Client: The target is a sulfurtransferase from Alphaproteobacteria.

Target sequence: MTEAARVWFILQYFGLPVVVLNGGLAALDRTPHQAPGRTEPLTLKPGSGMVGLKNRVGLKAELEKIQVFDARSAAEFRGEDLKGNARGGHLPGAAHLSHDALLDGTHLRPAAEIAGMLDAAGLDGSRPIVSHCNGGGRAALAALAAVLAGRDDVYVYYLSFADWAADESCSIV

Starting minibinder: MKGLTVFKNKVDLPLDPDFGIGYDEENGYVVVFDDEDVDIEMAEKIADLLGDVMLDAYEKDEPIELILRELKN

The predicted pose of the binder on its target:
């Protein structure tokens, strides 16, 4: 799920309309049809998709103006599992909802369930939502889930906690 | 990487369901995962390369050129 969500995020970030099949190919009656390939390149602009991208500097400057969606495990969030980072914990004010809680087997949970989970975690979309994980993959799934749940101002901090933790000027709680 | 080629700002991306990327007449371009027919290791490598392209384009605020190439057709 996270690999597909990551590819989806990157392609849509460049404005290519792409759908993620919930449950993979098993969710279809048929194998996806291969389309005729394009012989000419598409010129695609960064940031032209529905879900945006944030870097460390921008996120650090905007922490109080956003809702941080931390999709890591509970152990990572609490600083009990450092995942090879020099520091552990979470961003100040981050809301925790593990990416695996968004899944029911190979499927994303229904949009209404995800919306309730986001609300309960403090991710009501009243401010822009910025998802992250440790290294980028789980954050894309979190962003996809937020969009499906009706949040319309969503960004991914792609380099995620590993990038944040490497900068000693970035606060960790 | 077989099937995916990156050179400067040019990306040649295969439309291959074995890599979890395809086309559906009802849905358009689709991405799939958690399927026994999908090569997860290859999907990760594709995502890593695309991620590098994305981060570079973000930093430079410059367009990319994407070719969506159908394999064997």
């Amino acid at each position: 799920m996270t690999e597909a969500a990551r590819v989806w995020f990157i392609l849509q970030y460049f404005g290519l309309p792409v759908v993620v099949l919930n449950g993979g190919l098993a969710a279809l009656d048929r194998t996806p049809h291969q389309a005729p390939g394009r012989t000419e390149p598409l010129t695609l602009k960064p940031g032209s998709g529905m879900v945006g991208l944030k870097n460390r500097v921008g996120l650090k400057a905007e922490l109080e103006k956003i809702q941080v969606f931390d999709a890591r495990s509970a152990a990572e969030f609490r600083g009990e599992d450092l995942k090879g980072n020099a520091r552990g914990g979470h961003l100040p004010g981050a809301a925790h909802l593990s990416h695996d809680a968004l899944l029911d087997g190979t499927h994303l949970r229904p949009a209404a369930e995800i919306a309730g989970m986001l609300d309960a975690a403090g991710l009501d979309g009243s401010r822009p939502i910025v998802s992250h994980c440790n290294g980028g993959g789980r954050a894309a799934l979190a962003a996809l889930a937020a969009v499906l749940a009706g949040r319309d101002d969503v960004y991914v901090y792609y380099l995620s906690f590993a990038d944040w933790a490497a900068d000693e000027s970035c606060s960790i709680v | 990487m077989k099937g995916l080629t990156v050179f400067k700002n040019k990306v040649d991306l295969p439309l291959d369901p074995d890599f979890g990327i395809g086309y559906d007449e009802e849905n358009g371009y689709v991405v799939v995962f958690d399927d026994e027919d999908v090569d997860i290791e290859m999907a990760e490598k594709i995502a890593d390369l695309l991620g590098d392209v994305m981060l570079d384009a973000y930093e430079k605020d410059e367009p990319i050129e994407l070719i969506l190439r159908e394999l064997k057709n």

Consultant: Every structure and outcome here is computed, so my verdicts reflect predicted interfaces rather than measured affinities.

Client: Give a verdict on the binder replacement Y58F: tighter, looser, or same binding?

Consultant: About the same, as predicted. Either ring at this position in the first helix rests against target L53 and N55, which suggests the hydroxyl adds little. The starting design remains the running best.

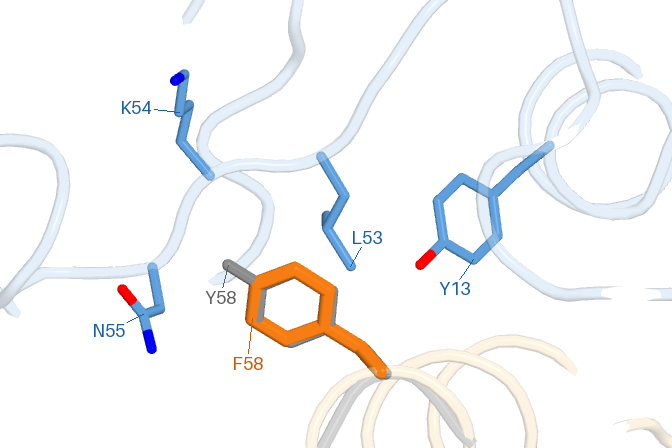
Y58F near target Y13, L53 and N55, with the old side chain gray, the new one orange and target residues blue. Only one of the repeated predictions is pictured each time, with dashes for its possible hydrogen bonds; only those that persist from model to model count as bonds in the text.

Client: Predict the outcome of A43M with E70K on complex formation.

Consultant: Complex formation is predicted to be favoured. In the binder's helix, A43 had no steady contact, whereas the longer methionine reaches target E3 and A4. In the tail, K70 stays beside target A35, P36 and G37, though without the glutamate's hydrogen bond to the G37 backbone. Added helix packing is a plausible benefit, but neither replacement is isolated. Both enter the running best.

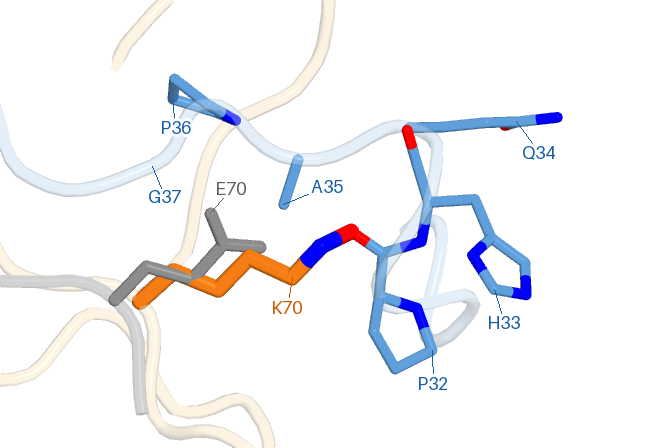
E70K beside the target loop from P32 to G37.

Client: Tell me whether P17I with I64F leaves the binder binding better or worse than the running best.

Consultant: Far worse, by prediction. Binder loop residue 17 trades target L28 and R30 for L25. In the binder's last strand, F64 keeps the backbone hydrogen bond to target L44 but loses the isoleucine's contact with target F14. The ring may fit poorly, or removing proline may loosen the loop. Neither is kept.

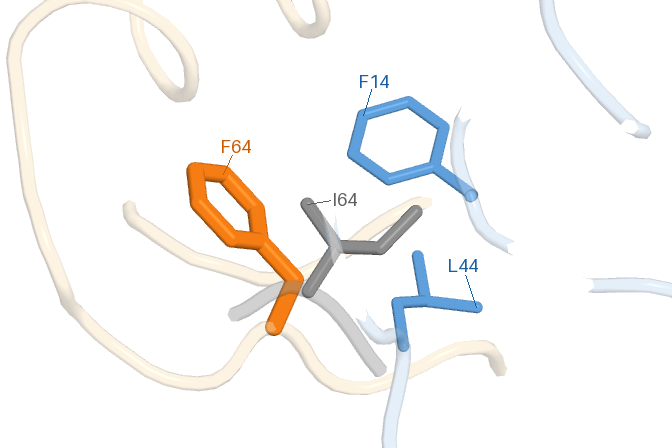
I64F near target F14 and L44.

Client: Does D12Y with I64T strengthen or weaken the complex?

Consultant: It is predicted to weaken it greatly, so both are dropped. D12, in the binder's second strand, formed a salt bridge with target R38, and tyrosine finds no lasting partner. The smaller, polar T64 holds target L44 but loses F14. Both variants at 64 give up that hydrophobic contact, hinting that isoleucine suits the site, though each came with another replacement.

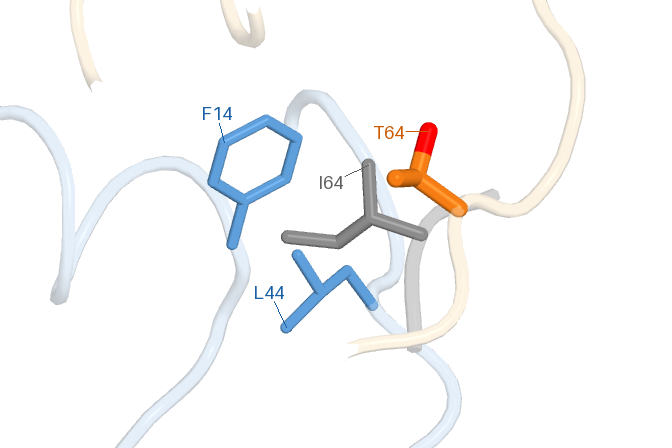
I64T near target F14 and L44.

Client: What is the verdict on I67L: tighter, looser, or the same?

Consultant: Looser in the prediction. I67, in the last strand, touches target R38 and P41, while leucine retains only P41. Isoleucine branches close to the backbone and favours strands, so shape probably matters as well as hydrophobicity. I67 stays.

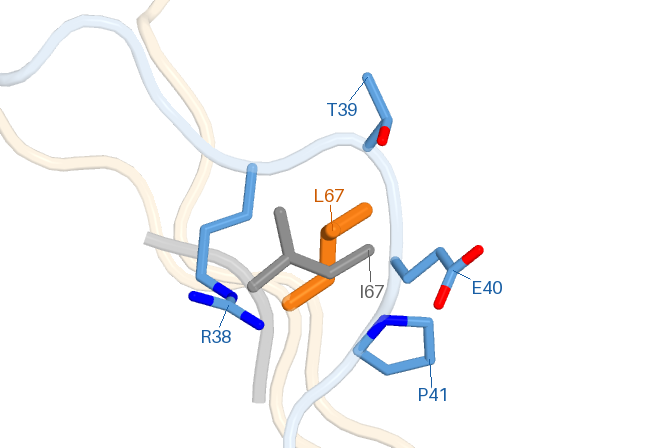
I67L beside target R38, T39, E40 and P41.

Client: How do L15V and A57P together affect complex formation?

Consultant: It is predicted to be strongly disfavoured, and the binder cannot be placed reliably. Binder loop residue L15 had no steady contact, but helical A57 nestled against target F14 and P46. Proline lacks the backbone hydrogen a helix needs, making it the likelier culprit, although the pair is not separated. Both are discarded.

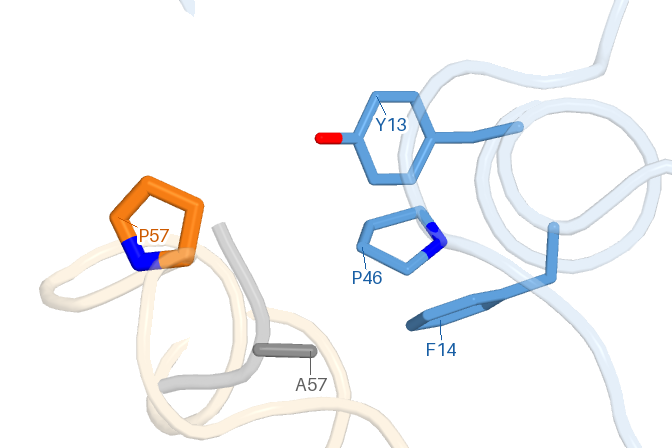
A57P laid onto the earlier design's pose, near target Y13, F14 and P46.

Client: Is binding better or worse than the running best with V31P and A57N?

Consultant: Predicted to be far worse, with no trustworthy arrangement of the complex. V31, in the binder's fourth strand, touched target A4 and V18 and made backbone hydrogen bonds with V19 and L21. Proline cannot donate such a bond, while N57 brings a larger, polar group to target F14 and P46. Either could be responsible, and neither is kept.

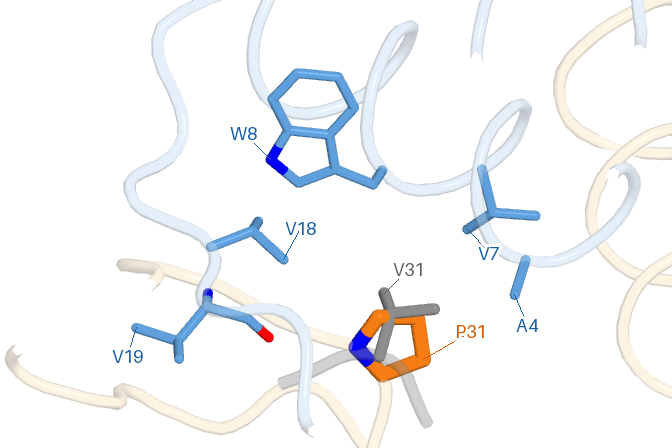
V31P laid onto the earlier design's pose, near target A4, V7, W8, V18 and V19.

Client: Does P63L with E65T strengthen or weaken the complex?

Consultant: It weakens it sharply in the prediction, leaving the binder's position uncertain. Binder P63 lay against target T43, and E65 only grazed L42 and T43. Those modest contacts do not explain so large a loss, though proline may help shape the loop into the last strand. The running best stands.

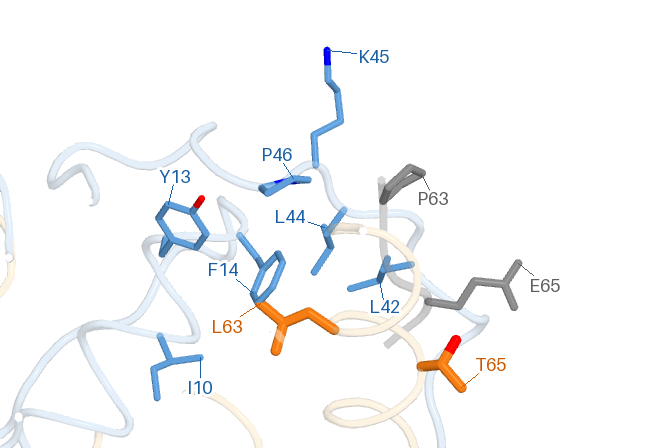
P63L and E65T laid onto the earlier design's pose, near target F14, L42, L44 and P46.

Client: Give a verdict on D61F with E65Y: tighter, looser, or the same?

Consultant: Much looser, as modelled. Binder loop residue D61 brushed target P46, and phenylalanine makes no steady contact. Y65 gains target P41 and T43, but binder A57 loses P46 and binder L13 loses L11. An exposed ring at 61 may disturb the loop, though the cause is unresolved. Both are set aside.

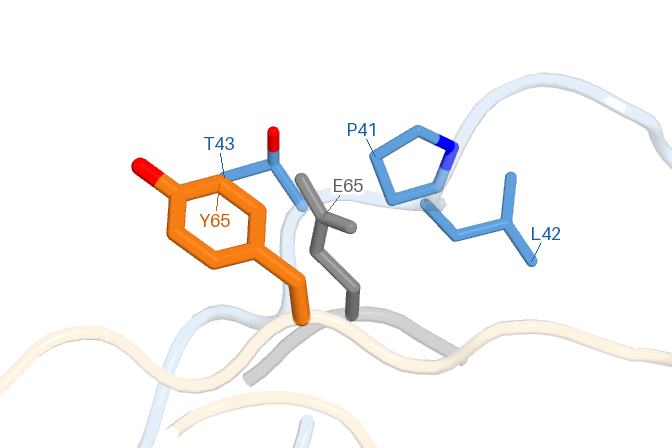
E65Y beside target P41, L42 and T43.

Client: Predict the effect of A47S with L66F on complex formation.

Consultant: It is predicted to be disfavoured. In the binder's helix, S47 keeps alanine's contacts with target R6 and adds a hydrogen bond to E3. In the last strand, F66 preserves the backbone bond to target L42 and the packing against L44. The contacts do not explain the decline; serine's weaker helix preference or the ring's bulk might. Neither goes forward.

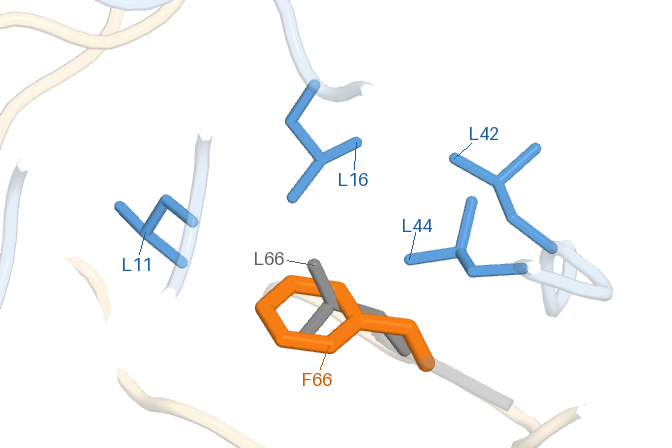
L66F among target L11, L16, L42 and L44.

Client: Do L50A and L55R leave binding better or worse than the running best?

Consultant: Worse, by prediction, and the binder shifts. Both sit in its first helix. A50 still meets target I10, but with less hydrophobic surface. R55 keeps target Y158 and adds L159, yet places a charge beside these largely nonpolar side chains. Either change could cost something, and both leucines stay.

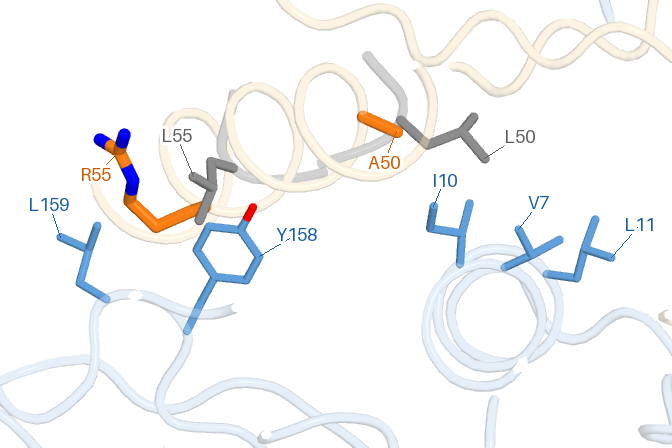
L55R and L50A near target V7, I10, L11, Y158 and L159.

Client: On the running best, does Y58F strengthen or weaken the complex?

Consultant: It is predicted to do neither. With M43 and K70 present, either ring still lies against target L53 and N55, so the hydroxyl again looks dispensable. The running best keeps Y58.

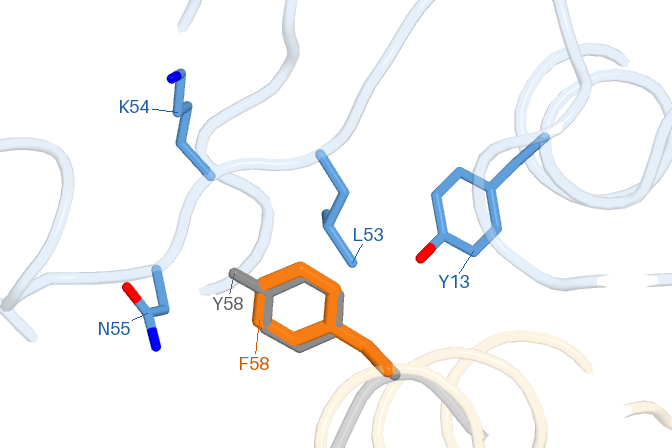
Y58F near target Y13, L53, K54 and N55.

Client: And the verdict on L68F: tighter, looser, or the same?

Consultant: Tighter, as predicted. Like leucine, this last-strand phenylalanine contacts target L16 and T39 and hydrogen-bonds to T39 through its backbone. The partners are unchanged, so I infer that the larger ring fills the space beside L16 better. Elsewhere, binder Y29 gains target V18 and binder V31 gains W8. F68 joins the running best.

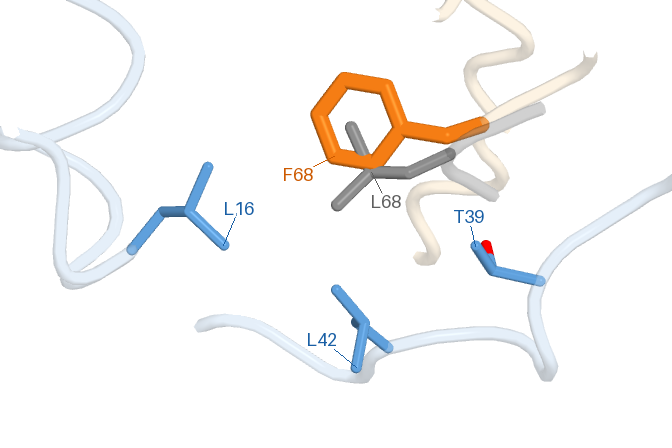
L68F beside target L16, T39 and L42.

Client: What does I46A do to complex formation?

Consultant: It is predicted to disfavour it. I46, in the binder's helix, only skims target V7, and alanine has no steady contact. Nearby, binder L50 loses target L11 and binder V53 loses F14. Isoleucine may therefore support the helix's placement more than its own contact suggests. It is retained.

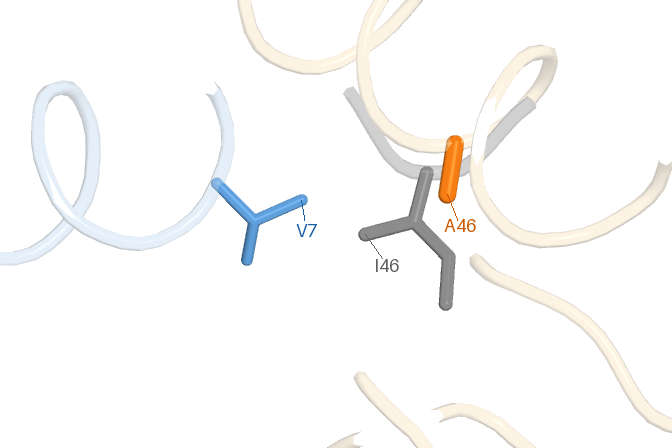
I46A near target V7.

Client: Tell me whether Y23H with R69Y binds better or worse than the running best.

Consultant: Far worse in the prediction, which yields no dependable binding position. Y23, in the binder's third strand, had no steady target contact. R69, in the last strand, lay against target R38 despite their like charges. Removing that repulsion might seem helpful, so the contacts offer no clear explanation. Both are rejected.

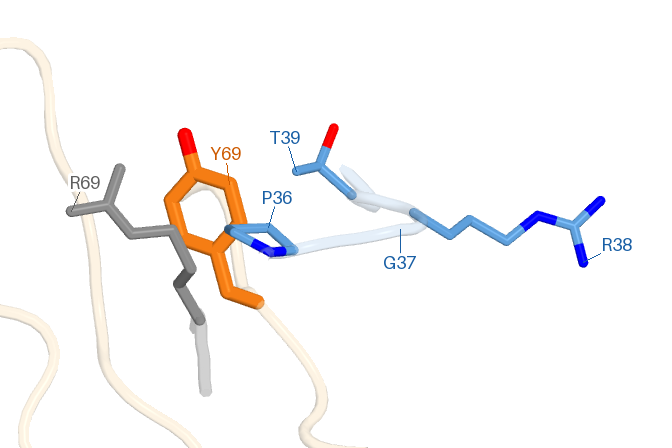
R69Y laid onto the earlier design's pose, beside target P36, G37, R38 and T39.

Client: Does F68D strengthen or weaken the complex?

Consultant: It is predicted to weaken it greatly. Aspartate contacts target R38, but the packing against L16 and the backbone bonds to T39 disappear. The binder shifts, and its D12 loses the salt bridge to R38. Across leucine, phenylalanine and aspartate, this position appears to favour hydrophobic bulk. F68 stays.

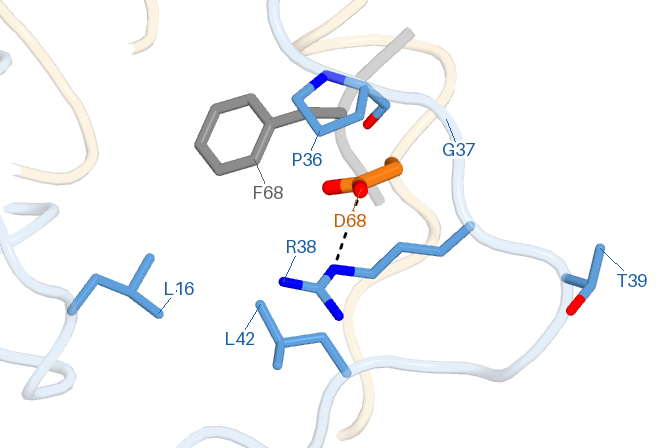
F68D near target L16, R38, T39 and L42.

Client: Give a verdict on V31K with Y58F: tighter, looser, or the same?

Consultant: Tighter, as modelled, and both are carried forward. The binder shifts: K31 lies against target V19 and L21, giving up valine's backbone bonds and its contacts with A4, W8 and V18. Binder V32 takes over much of that role, and V30 pairs with target P17 and V19, so the strand appears to slide by one residue. F58 keeps target L53 and N55 and adds Y13. Y58F alone was neutral on earlier designs, which points toward K31 or the combination, but K31 is never tested alone.

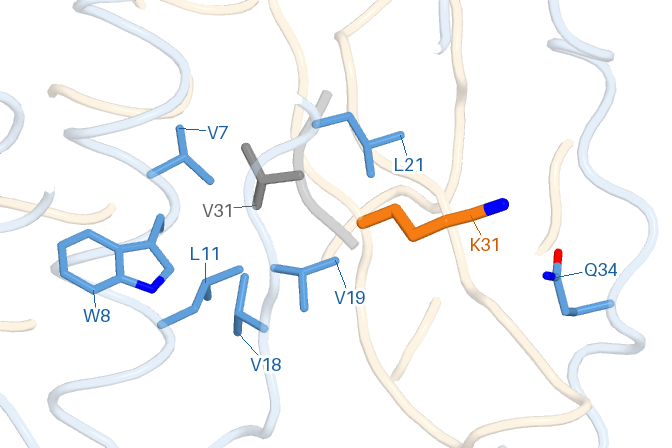
V31K near target V7, W8, V18, V19 and L21.

Client: Which design is best overall?

Consultant: That one, carrying V31K, A43M, Y58F, L68F and E70K. It is predicted to bind far better than the start, with a confidently modelled interface.

Final sequence: MKGLTVFKNKVDLPLDPDFGIGYDEENGYVKVFDDEDVDIEMMEKIADLLGDVMLDAFEKDEPIELIFRKLKN

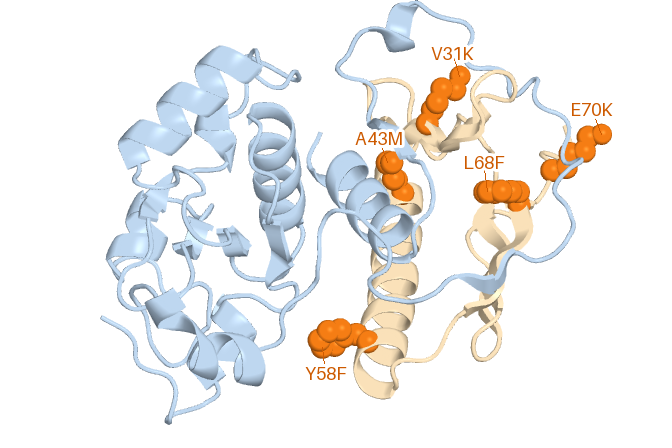
The final complex, with the target pale blue, the binder pale orange and side chains that differ from the start as orange spheres.

Client: What does this target want from a binder?

Consultant: The predictions favor a hydrophobic helix face flanked by backbone pairing. Binder V30 and V32 pair along target P17 to L21, while binder I64 and L66 pair with target L44 and L42. Along that last strand, they favor isoleucine at 64 to reach target F14, isoleucine at 67 against P41, and a large hydrophobic ring at 68 beside L16.

In the helix, the favored design has M43 against target E3, A4 and V7, with I46 in support. Binder L50 and M54 cover the hydrophobic patch around target I10, L55 meets Y158, a small A57 fits by F14 and P46, and an aromatic ring at 58 lies on L53. Binder D48 adds a salt bridge to target R6. Some of these positions, including 48 and 54, are never varied, so their role rests on contacts alone.

The predictions argue against an acid at 68 and trimming 46. Less certainly, since they came in pairs, they discourage proline within the helix or paired strand, and replacing P63 or E65. A new contact or hydrogen bond is no guarantee of better predicted binding.